Reading an acyl carrier protein from its first residue

The first methionine of this acyl carrier protein is an unusual thing to build a binding site around: a greasy, flexible side chain at the very tip of the chain, beside the amino terminus. The target, from Arcobacteraceae, belongs to a family that carries growing fatty acid chains. The binder is an antibody Fv, with a heavy domain (VH) and a light domain (VL). Every structure and outcome here was computed, not measured, so whether any of these designs really binds is unknown.

Target, acyl carrier protein: MENVDKRVLKVLKSINSIGNFENSNNFLVDGLVDSLDIIRLITLLETEFEISINALDIVPENFDSINSIIKLINSKN

Starting binder: VH: QVQLKQSGPGLVQPSQSLSITCTVSGFSLTDYEVHWVRQSPGKGLEWLGVIDSDGDTEYNTPFTSRLSINKDNSKSQVFFKMNSLQSNDTAIYYCARIGSKNNDYLAYWGQGTLVTVSA VL: DILLTQSPVILSVSPGERVSFSCRASQSILIALHWYQQRTNGSPRLLIKYADDSADGIPSRFSGSGSGTDFTLSINSVESEDIADYYCQQTSSDQRTFGAGTKLELK

Predicted structure:
């Protein structure tokens, strides 16, 4: 029942609670997450949305903005 | 395939209650939430509420005091009830289902139920 | 509530022309913006989900764009079957809202 973008934001805030993810076009460039955080993000997204993120999905472009993450989740229906 | 079929149109007198049954097929009510939306000349499309797979509900704020959504999973039926109708409640009422469990857009719609509240 | 403002109220175009529909949100809704078509006496039909992703079975002449507060639905070559009302919907807030719609008519 909770909206997809709010669920994504909650996952991101569990990694960096003070990060301004809503206004970022690239989390890595803006320093909101590092490469180790991306690994944790993948696991948290798989758990939250009950999806499988495979090796071909693991590119920075899929995880560097809220919009990219929403699009990835939408593709896994 | 996925279908939502609604009970037929109604004429309601002021202050009376409206009841609409949405019968679903092609999916289980234990797997998908069902939304209600109405369309009126005065306010256009308005989201009214949702009942989730667990039976929990959420309503649009102005309707919380007079709207009740229930379901019977074994009969594949969702029940919409609204009390204290007024003339501005004249509208077409729709039930609708989300596209998938991780999405929030409405991909499947019932045929609509025209409800006219006499003046 | 998040207000969605659709403009114009009416679009009159000739067959084959390109047409664009505007939807503007009163605050950022990221990409949680969906477009619906409604023909006379029909139920809403999902066209575009998440700003730019076409729903199954939607003709390729329909496309969407935008993020944040400013969104556009486009038909690159209007056909007579496209005569309908077009609505945007946001699902960023728990209180989902729709725009007031844009009517497409042919000259």
């Amino acid at each position: 029942m909770e909206n997809v973008d709010k669920r994504v934001l909650k996952v991101l805030k569990s990694i960096n609670s003070i990060g301004n993810f809503e206004n970022s076009n690239n989390f890595l460039v803006d320093g909101l997450v590092d490469s180790l955080d991306i690994i944790r993000l993948i696991t948290l997204l798989e758990t939250e949305f009950e999806i499988s993120i495979n090796a071909l999905d693991i590119v920075p472009e899929n995880f560097d903005s809220i919009n990219s993450i929403i699009k990835l989740i939408n593709s896994k229906n | 395939q996925v279908q939502l079929k609604q009970s037929g149109p109604g004429l309601v007198q002021p202050s009376q209650s409206l009841s609409i049954t949405c019968t679903v097929s092609g999916f289980s009510l234990t797997d998908y939430e069902v939304h209600w939306v109405r369309q009126s000349p005065g306010k256009g499309l308005e989201w009214l509420g949702v009942i989730d797979s667990d039976g929990d509900t959420e309503y649009n704020t102005p309707f919380t005091s007079r709207l009740s959504i229930n379901k019977d999973n074994s009969k594949s039926q969702v029940f919409f009830k609204m009390n204290s109708l007024q003339s501005n409640d004249t509208a077409i009422y729709y039930c609708a289902r989300i596209g998938s469990k991780n999405n929030d857009y409405l991909a499947y719609w019932g045929q609509g139920t025209l409800v006219t509240v006499s003046a | 509530d998040i207000l969605l403002t659709q403009s114009p109220v009416i679009l009159s175009v000739s067959p084959g022309e390109r047409v664009s529909f505007s939807c503007r949100a009163s605050q950022s809704i990221l990409i949680a913006l969906h477009w619906y078509q409604q023909r006379t006496n029909g139920s809403p039909r999902l066209l575009i989900k998440y700003a730019d992703d076409s729903a199954d079975g939607i003709p390729s002449r329909f496309s969407g764009s935008g993020s944040g507060t400013d969104f556009t639905l486009s038909i690159n070559s209007v056909e007579s079957e496209d005569i309908a009302d077009y609505y945007c919907q946001q699902t960023s807030s728990d209180q989902r809202t729709f725009g007031a719609g844009t009517k497409l008519e042919l000259k």

Numbering runs sequentially along each chain. The site joins the target's first residues, Met1 to Leu9, to a helix running from Ile66 to Asn74, with Phe49 and Asn77 at the edge. In the starting model, VH Val50, Asp52 and Glu58 lay against target Met1, while VH Asn102 packed on Phe49 and Ile73 and hydrogen-bonded to the backbone of Phe49. VL Leu30, Ile31 and Tyr50 covered the later helix. VL residues 91 to 96 followed the target's first residues. Each round below tested replacements on the best design so far, the parent.

The first round tried VL S92R + S93V, and the pair was predicted to be strongly deleterious, so the parent stayed. Ser92 had hydrogen-bonded to target Asp5, and both serines held Asn3 through their backbones. Arg92 formed salt bridges with Asp5 and Glu22, and both backbone bonds survived. The contacts therefore don't explain the loss, and the two replacements can't be separated.

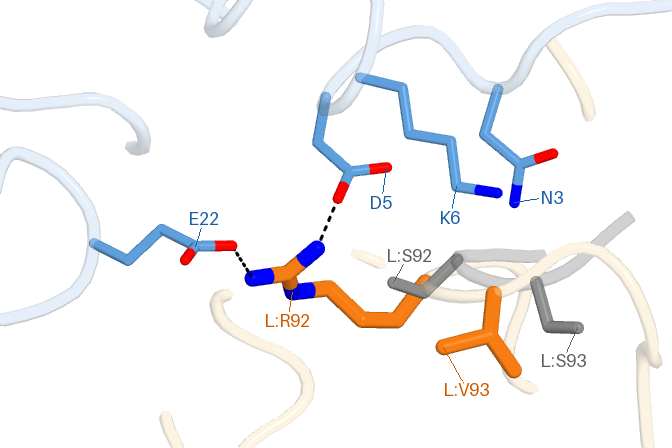
VL S92R + S93V beside target Asn3, Asp5, Lys6 and Glu22, with the old side chains in gray, the new in orange and the target's residues in blue. The close-ups each come from a single predicted structure, whose polar contacts are dashed; some don't hold up in repeat predictions, and the text doesn't count them.

Next came VH N102M + VL S92A, with a large predicted loss; the parent was kept. Asn102 had bonded to the backbone of target Phe49, and Ser92 to Asp5. Neither methionine nor alanine can make a side-chain hydrogen bond of that kind, which may be part of the reason. The model could not place the new side chains reliably, so their contacts are unknown.

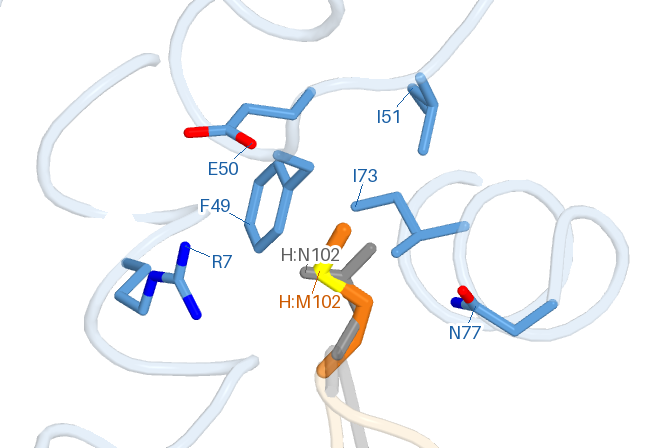
VH N102M near target Arg7, Phe49, Glu50, Ile51, Ile73 and Asn77.

Round three combined VL I29V + D52S + T91Y. This was predicted to be strongly harmful, and the parent did not change. Tyr91 gained packing on target Glu2 and Asn3 and a bond to the backbone of Met1. Against that, Ser52 lost the salt bridge Asp52 had made with Lys71, and VH Asp104 and VL Ser92 let go of Val4, Asn3 and Asp5. Perhaps the larger tyrosine disturbed its neighbors, but no single replacement can be blamed.

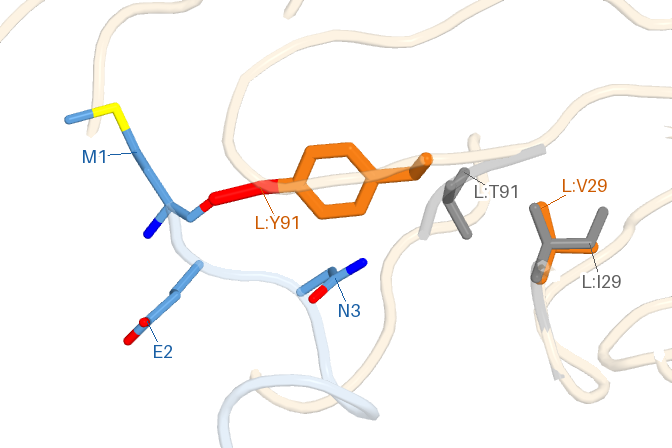
VL T91Y and I29V with target Met1, Glu2 and Asn3.

VL D53S + D94L was predicted to be neutral, so the parent carried on. Asp53 had hydrogen-bonded to target Asn74 and Asp94 had paired with Lys6; their successors made only slight contact. Ser92 picked up hydrogen bonds to Lys6, which may have offset some of what was lost.

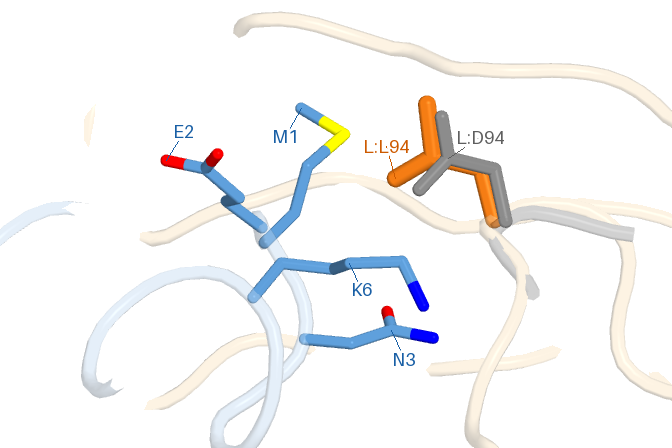
VL D94L near target Met1, Glu2, Asn3 and Lys6.

With VL I31V + S92N + D94Y, the prediction was again strongly deleterious, leaving the parent in place. Before the change, Ile31 packed on target Asn67, Ile70 and Lys71, Ser92 bonded to Asp5, and Asp94 paired with Lys6. The new side chains had no dependable placement, so the model can't say which replacement did the damage.

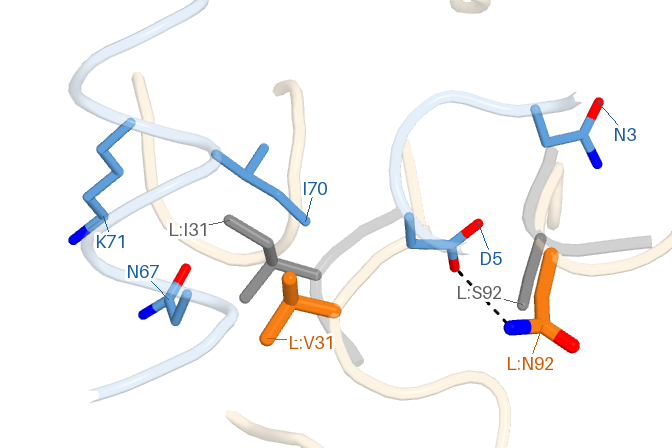
VL S92N and I31V around target Asn3, Asp5, Asn67, Ile70 and Lys71.

One of those replacements was then tested alone. VL I31V by itself was predicted to be strongly harmful, and the parent held. Isoleucine had covered target Asn67, Ile70 and Lys71; valine, one carbon smaller, packed only on Asn67. The lost greasy contact is a likely reason, though bonds to Asn74 and Asn3 elsewhere in VL went too.

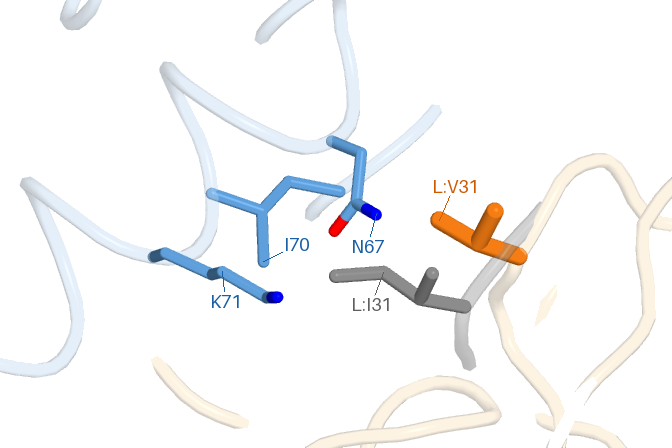
VL I31V facing target Asn67, Ile70 and Lys71.

VL S93L brought a clear predicted gain and became the new parent. Ser93 had offered only a backbone bond to target Asn3. Leu93 kept it, added another to Asp5, and laid its side chain against Asp5 and Lys6. The larger nonpolar surface probably helped, perhaps by covering the carbon chain of Lys6.

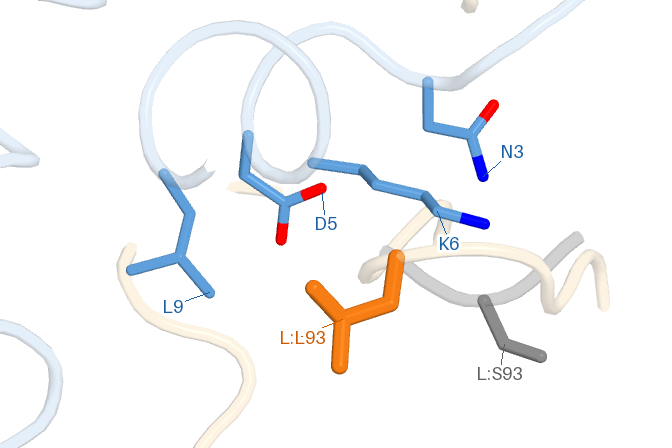
VL S93L with target Asn3, Asp5, Lys6 and Leu9, the old binder laid onto the new pose.

On that parent, VH D104Y was predicted to be strongly deleterious and was dropped. Asp104 packed on target Asn3 and bonded to the backbone of Val4. Tyrosine is much bulkier and carries no charge, so it may not fit the same space, but its position was too uncertain to show what replaced those contacts.

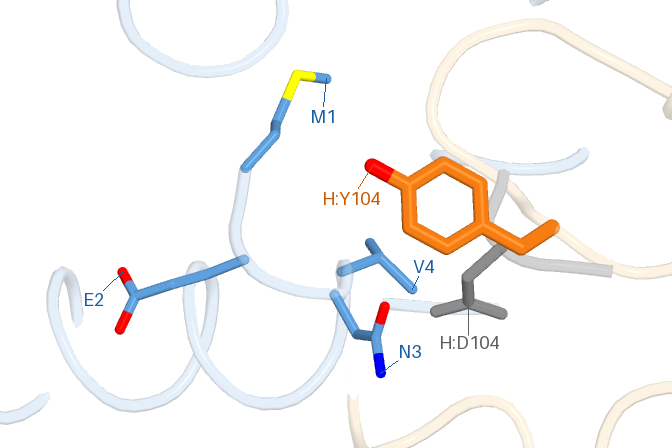
VH D104Y near target Met1, Glu2, Asn3 and Val4.

VH K101L + VL I31T also came with a large predicted loss, and the parent remained. Leu101 gained a backbone bond to target Asn77. Thr31 bonded to Asn67 but no longer packed on Ile70 or Lys71, as Ile31 had. A small polar side chain probably suits that greasy patch poorly, though VH contacts with Met1 and Asn77 were lost as well.

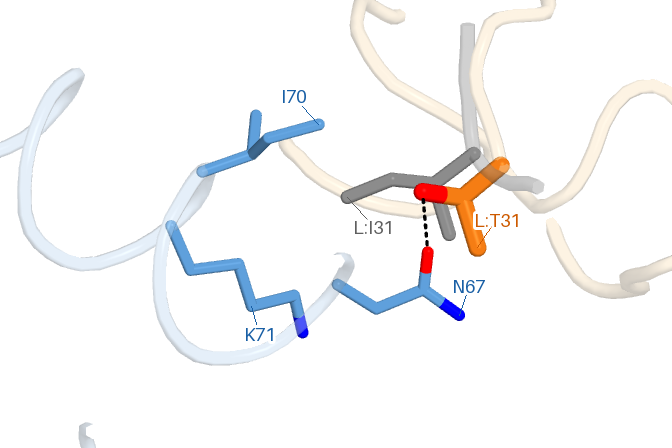
VL I31T beside target Asn67, Ile70 and Lys71.

VH N102W, tried alone, was predicted to be strongly harmful, so the parent stood. Trp102 kept the bond to the backbone of target Phe49 and still packed on that ring, but exchanged Ile73 for Glu50. As the main contacts survived, the likeliest problem is the sheer size of tryptophan in a place that held asparagine.

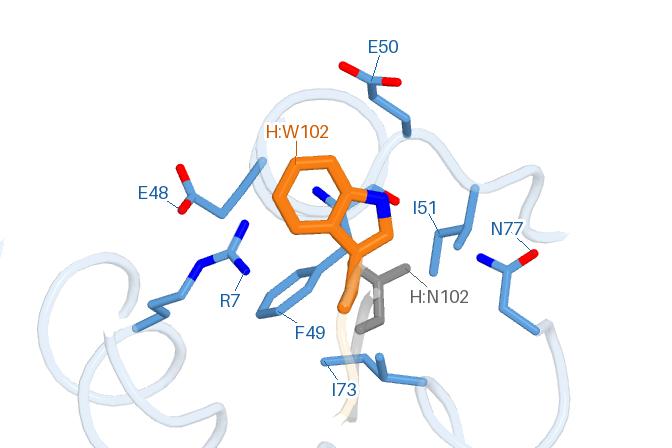
VH N102W among target Arg7, Glu48, Phe49, Glu50, Ile51, Ile73 and Asn77.

VL A32M + D52S was predicted to be beneficial, and the pair became the new parent. Ala32 had no steady contact, whereas Met32 packed on target Asp5. Ser52 replaced a salt bridge to Lys71 with a hydrogen bond, while neighboring Asp53 took over the charge pairing. That handover may explain why losing Asp52 was tolerated, though the pair was never split.

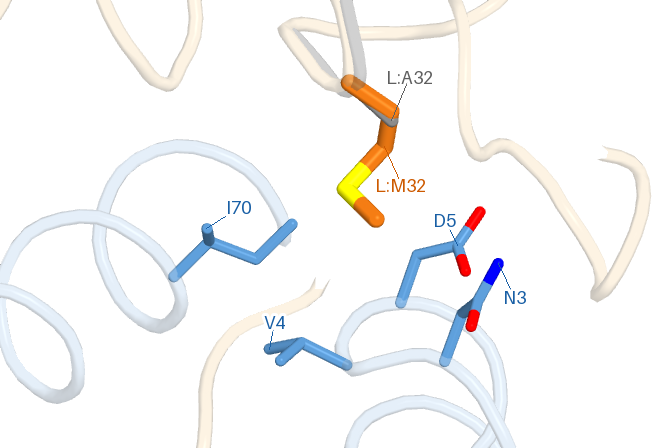
VL A32M near target Asn3, Val4, Asp5 and Ile70.

VH E58D was predicted to be neutral, and the parent was retained. Glu58 had rested on target Met1; the shorter aspartate no longer reached it, and VL Arg96 lost its bond to the Met1 backbone. This edge of the methionine seems to contribute little.

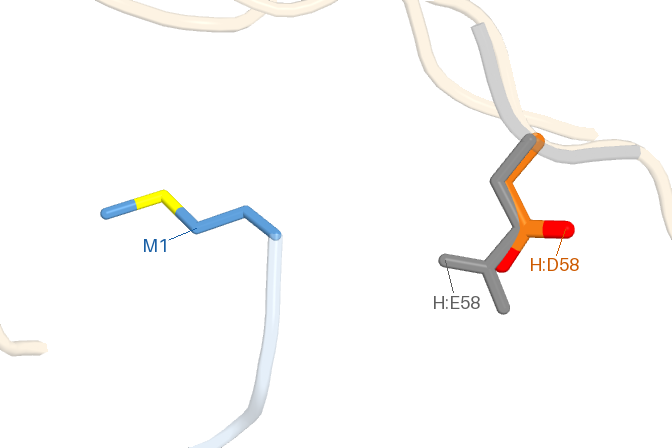
VH E58D beside target Met1.

VH T57Y + VL L30I + D53G was predicted to be deleterious, and the parent was unchanged. Tyr57 touched target Met1 as slightly as Thr57 had, and Ile30 added Asp5 to its packing on Ile66. Gly53, with no side chain, gave up the salt bridge to Lys71 and the bond to Asn74. That loss is a plausible cause, but the three came together.

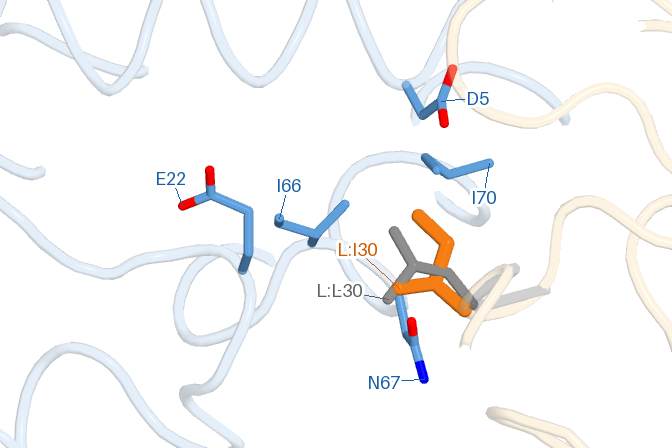
VL L30I with target Asp5, Glu22, Ile66, Asn67 and Ile70.

VL D94S was predicted to be harmful on its own, so the parent was kept. Asp94 had paired with target Lys6 and bonded to the Asn3 backbone, despite sitting near the like-charged Glu2. Ser94 held nothing steadily. Ser92 again gained bonds to Lys6, but these apparently did not make up for the missing charge.

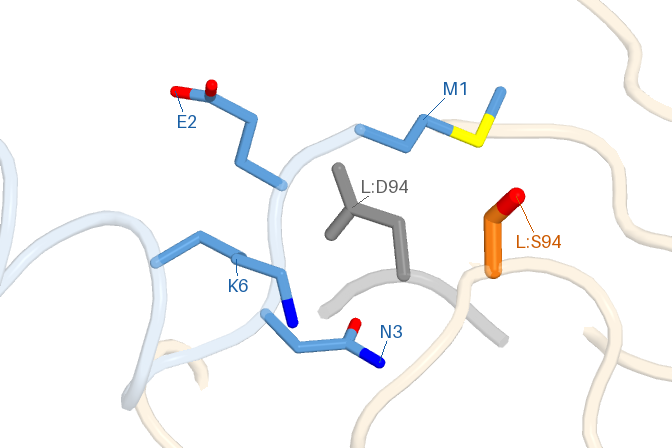
VL D94S near target Met1, Glu2, Asn3 and Lys6.

VH S100K + VL L30Y + M32Q was predicted to be helpful and became the new parent. Lys100 stayed on target Asn77 and bonded to its backbone. Tyr30 spread from Ile66 onto Asp5 and Glu22, and Gln32 touched Ile70 as well as Asp5. Broader coverage by the larger tyrosine may have helped, even though some VL contacts with Lys71 disappeared. The three shares can't be told apart.

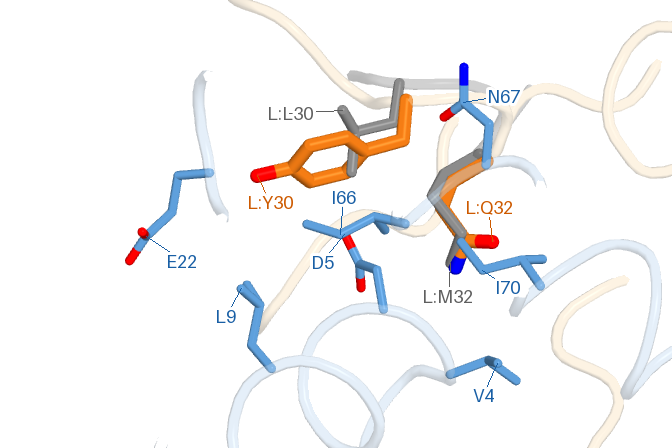
VL L30Y and M32Q around target Val4, Asp5, Leu9, Glu22, Ile66, Asn67 and Ile70.

VL D94S was repeated on this new parent and was once more predicted to be deleterious; the parent stayed. The salt bridge to target Lys6 vanished, and Leu93 lost its packing on Asp5 and Lys6. An uncharged serine cannot replace that pairing, which fits both tests.

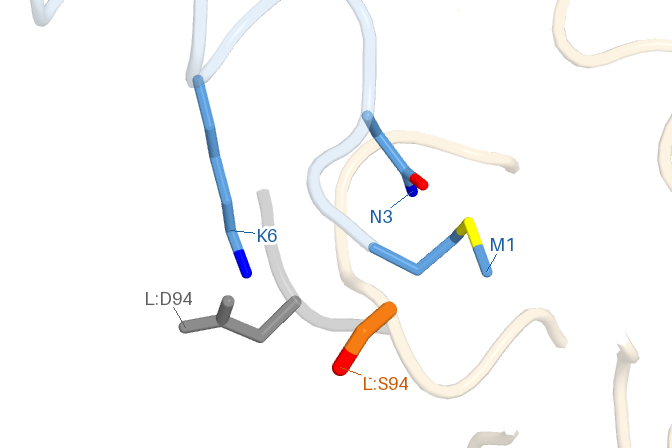
VL D94S beside target Met1, Asn3 and Lys6.

VH D56L was predicted to be neutral, with the parent still in place. Aspartate and leucine alike only grazed target Met1, so there was little contact to gain or lose.

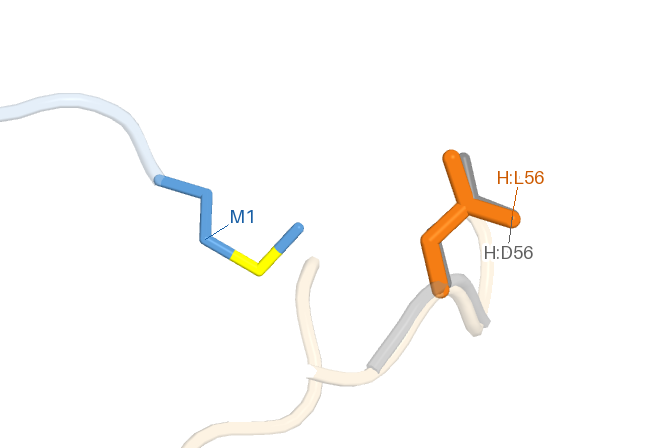
VH D56L near target Met1.

VH N102W + VL L93S was predicted to be strongly harmful, and the parent was retained. Trp102 packed on target Arg7, Phe49 and Glu50 but lost Asn102's hydrogen bonds to Arg7 and Asn77. Ser93 kept only its backbone bond to Asn3. Both changes fit earlier results at their positions, but their shares remain unknown.

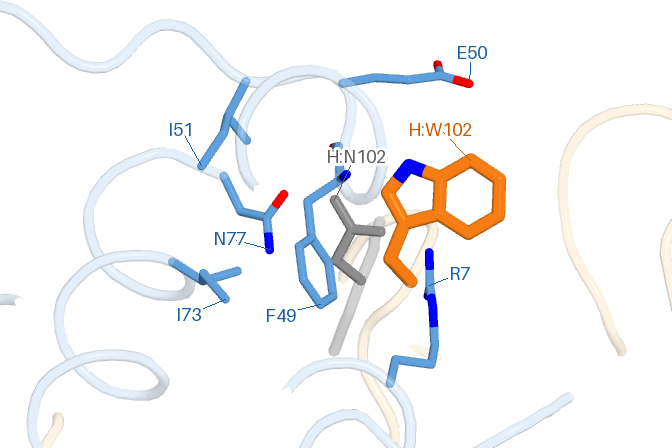
VH N102W among target Arg7, Phe49, Glu50, Ile51, Ile73 and Asn77.

The best design overall is therefore the parent that came from VH S100K + VL L30Y + M32Q, which also carries VL S93L and D52S. It was predicted to be far better than the starting binder.

Final binder: VH: QVQLKQSGPGLVQPSQSLSITCTVSGFSLTDYEVHWVRQSPGKGLEWLGVIDSDGDTEYNTPFTSRLSINKDNSKSQVFFKMNSLQSNDTAIYYCARIGKKNNDYLAYWGQGTLVTVSA VL: DILLTQSPVILSVSPGERVSFSCRASQSIYIQLHWYQQRTNGSPRLLIKYASDSADGIPSRFSGSGSGTDFTLSINSVESEDIADYYCQQTSLDQRTFGAGTKLELK

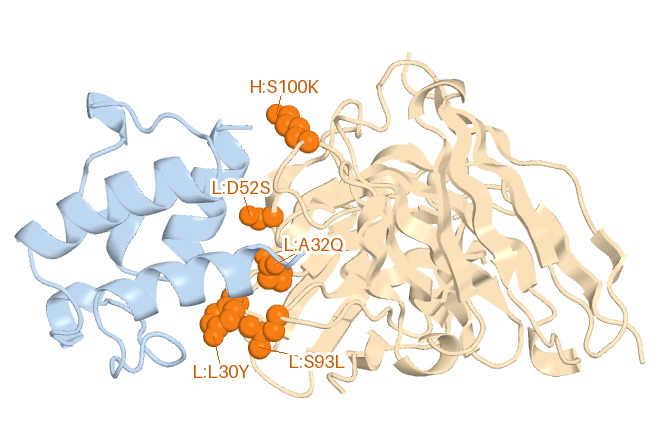
The whole final complex, with the target in pale blue, the binder in pale orange and the side chains that differ from the start as orange spheres.

What does this target want from a binder? The predictions favor isoleucine at VL 31, against target Asn67, Ile70 and Lys71; valine alone was costly, and threonine fared badly in company. At VL 93 they favor leucine, over Asp5 and Lys6. Aspartate at VL 94 looks worth keeping for Lys6: serine failed twice, although leucine passed in an earlier pair. VH Asn102 should stay modest in size and polar beside Phe49, since tryptophan failed alone, and VH Asp104 should not become tyrosine. Tyrosine at VL 30, glutamine at VL 32 and lysine at VH 100 are favored only as a group, and serine at VL 52 only alongside a change at VL 32. Around Met1, VH 56 and 58 tolerated the changes tried, so they offer room to vary. Above all, avoid trimming the greasy contact at VL 31 or forcing bulk into VH 102, and don't count a new contact as a gain until the whole interface has been weighed.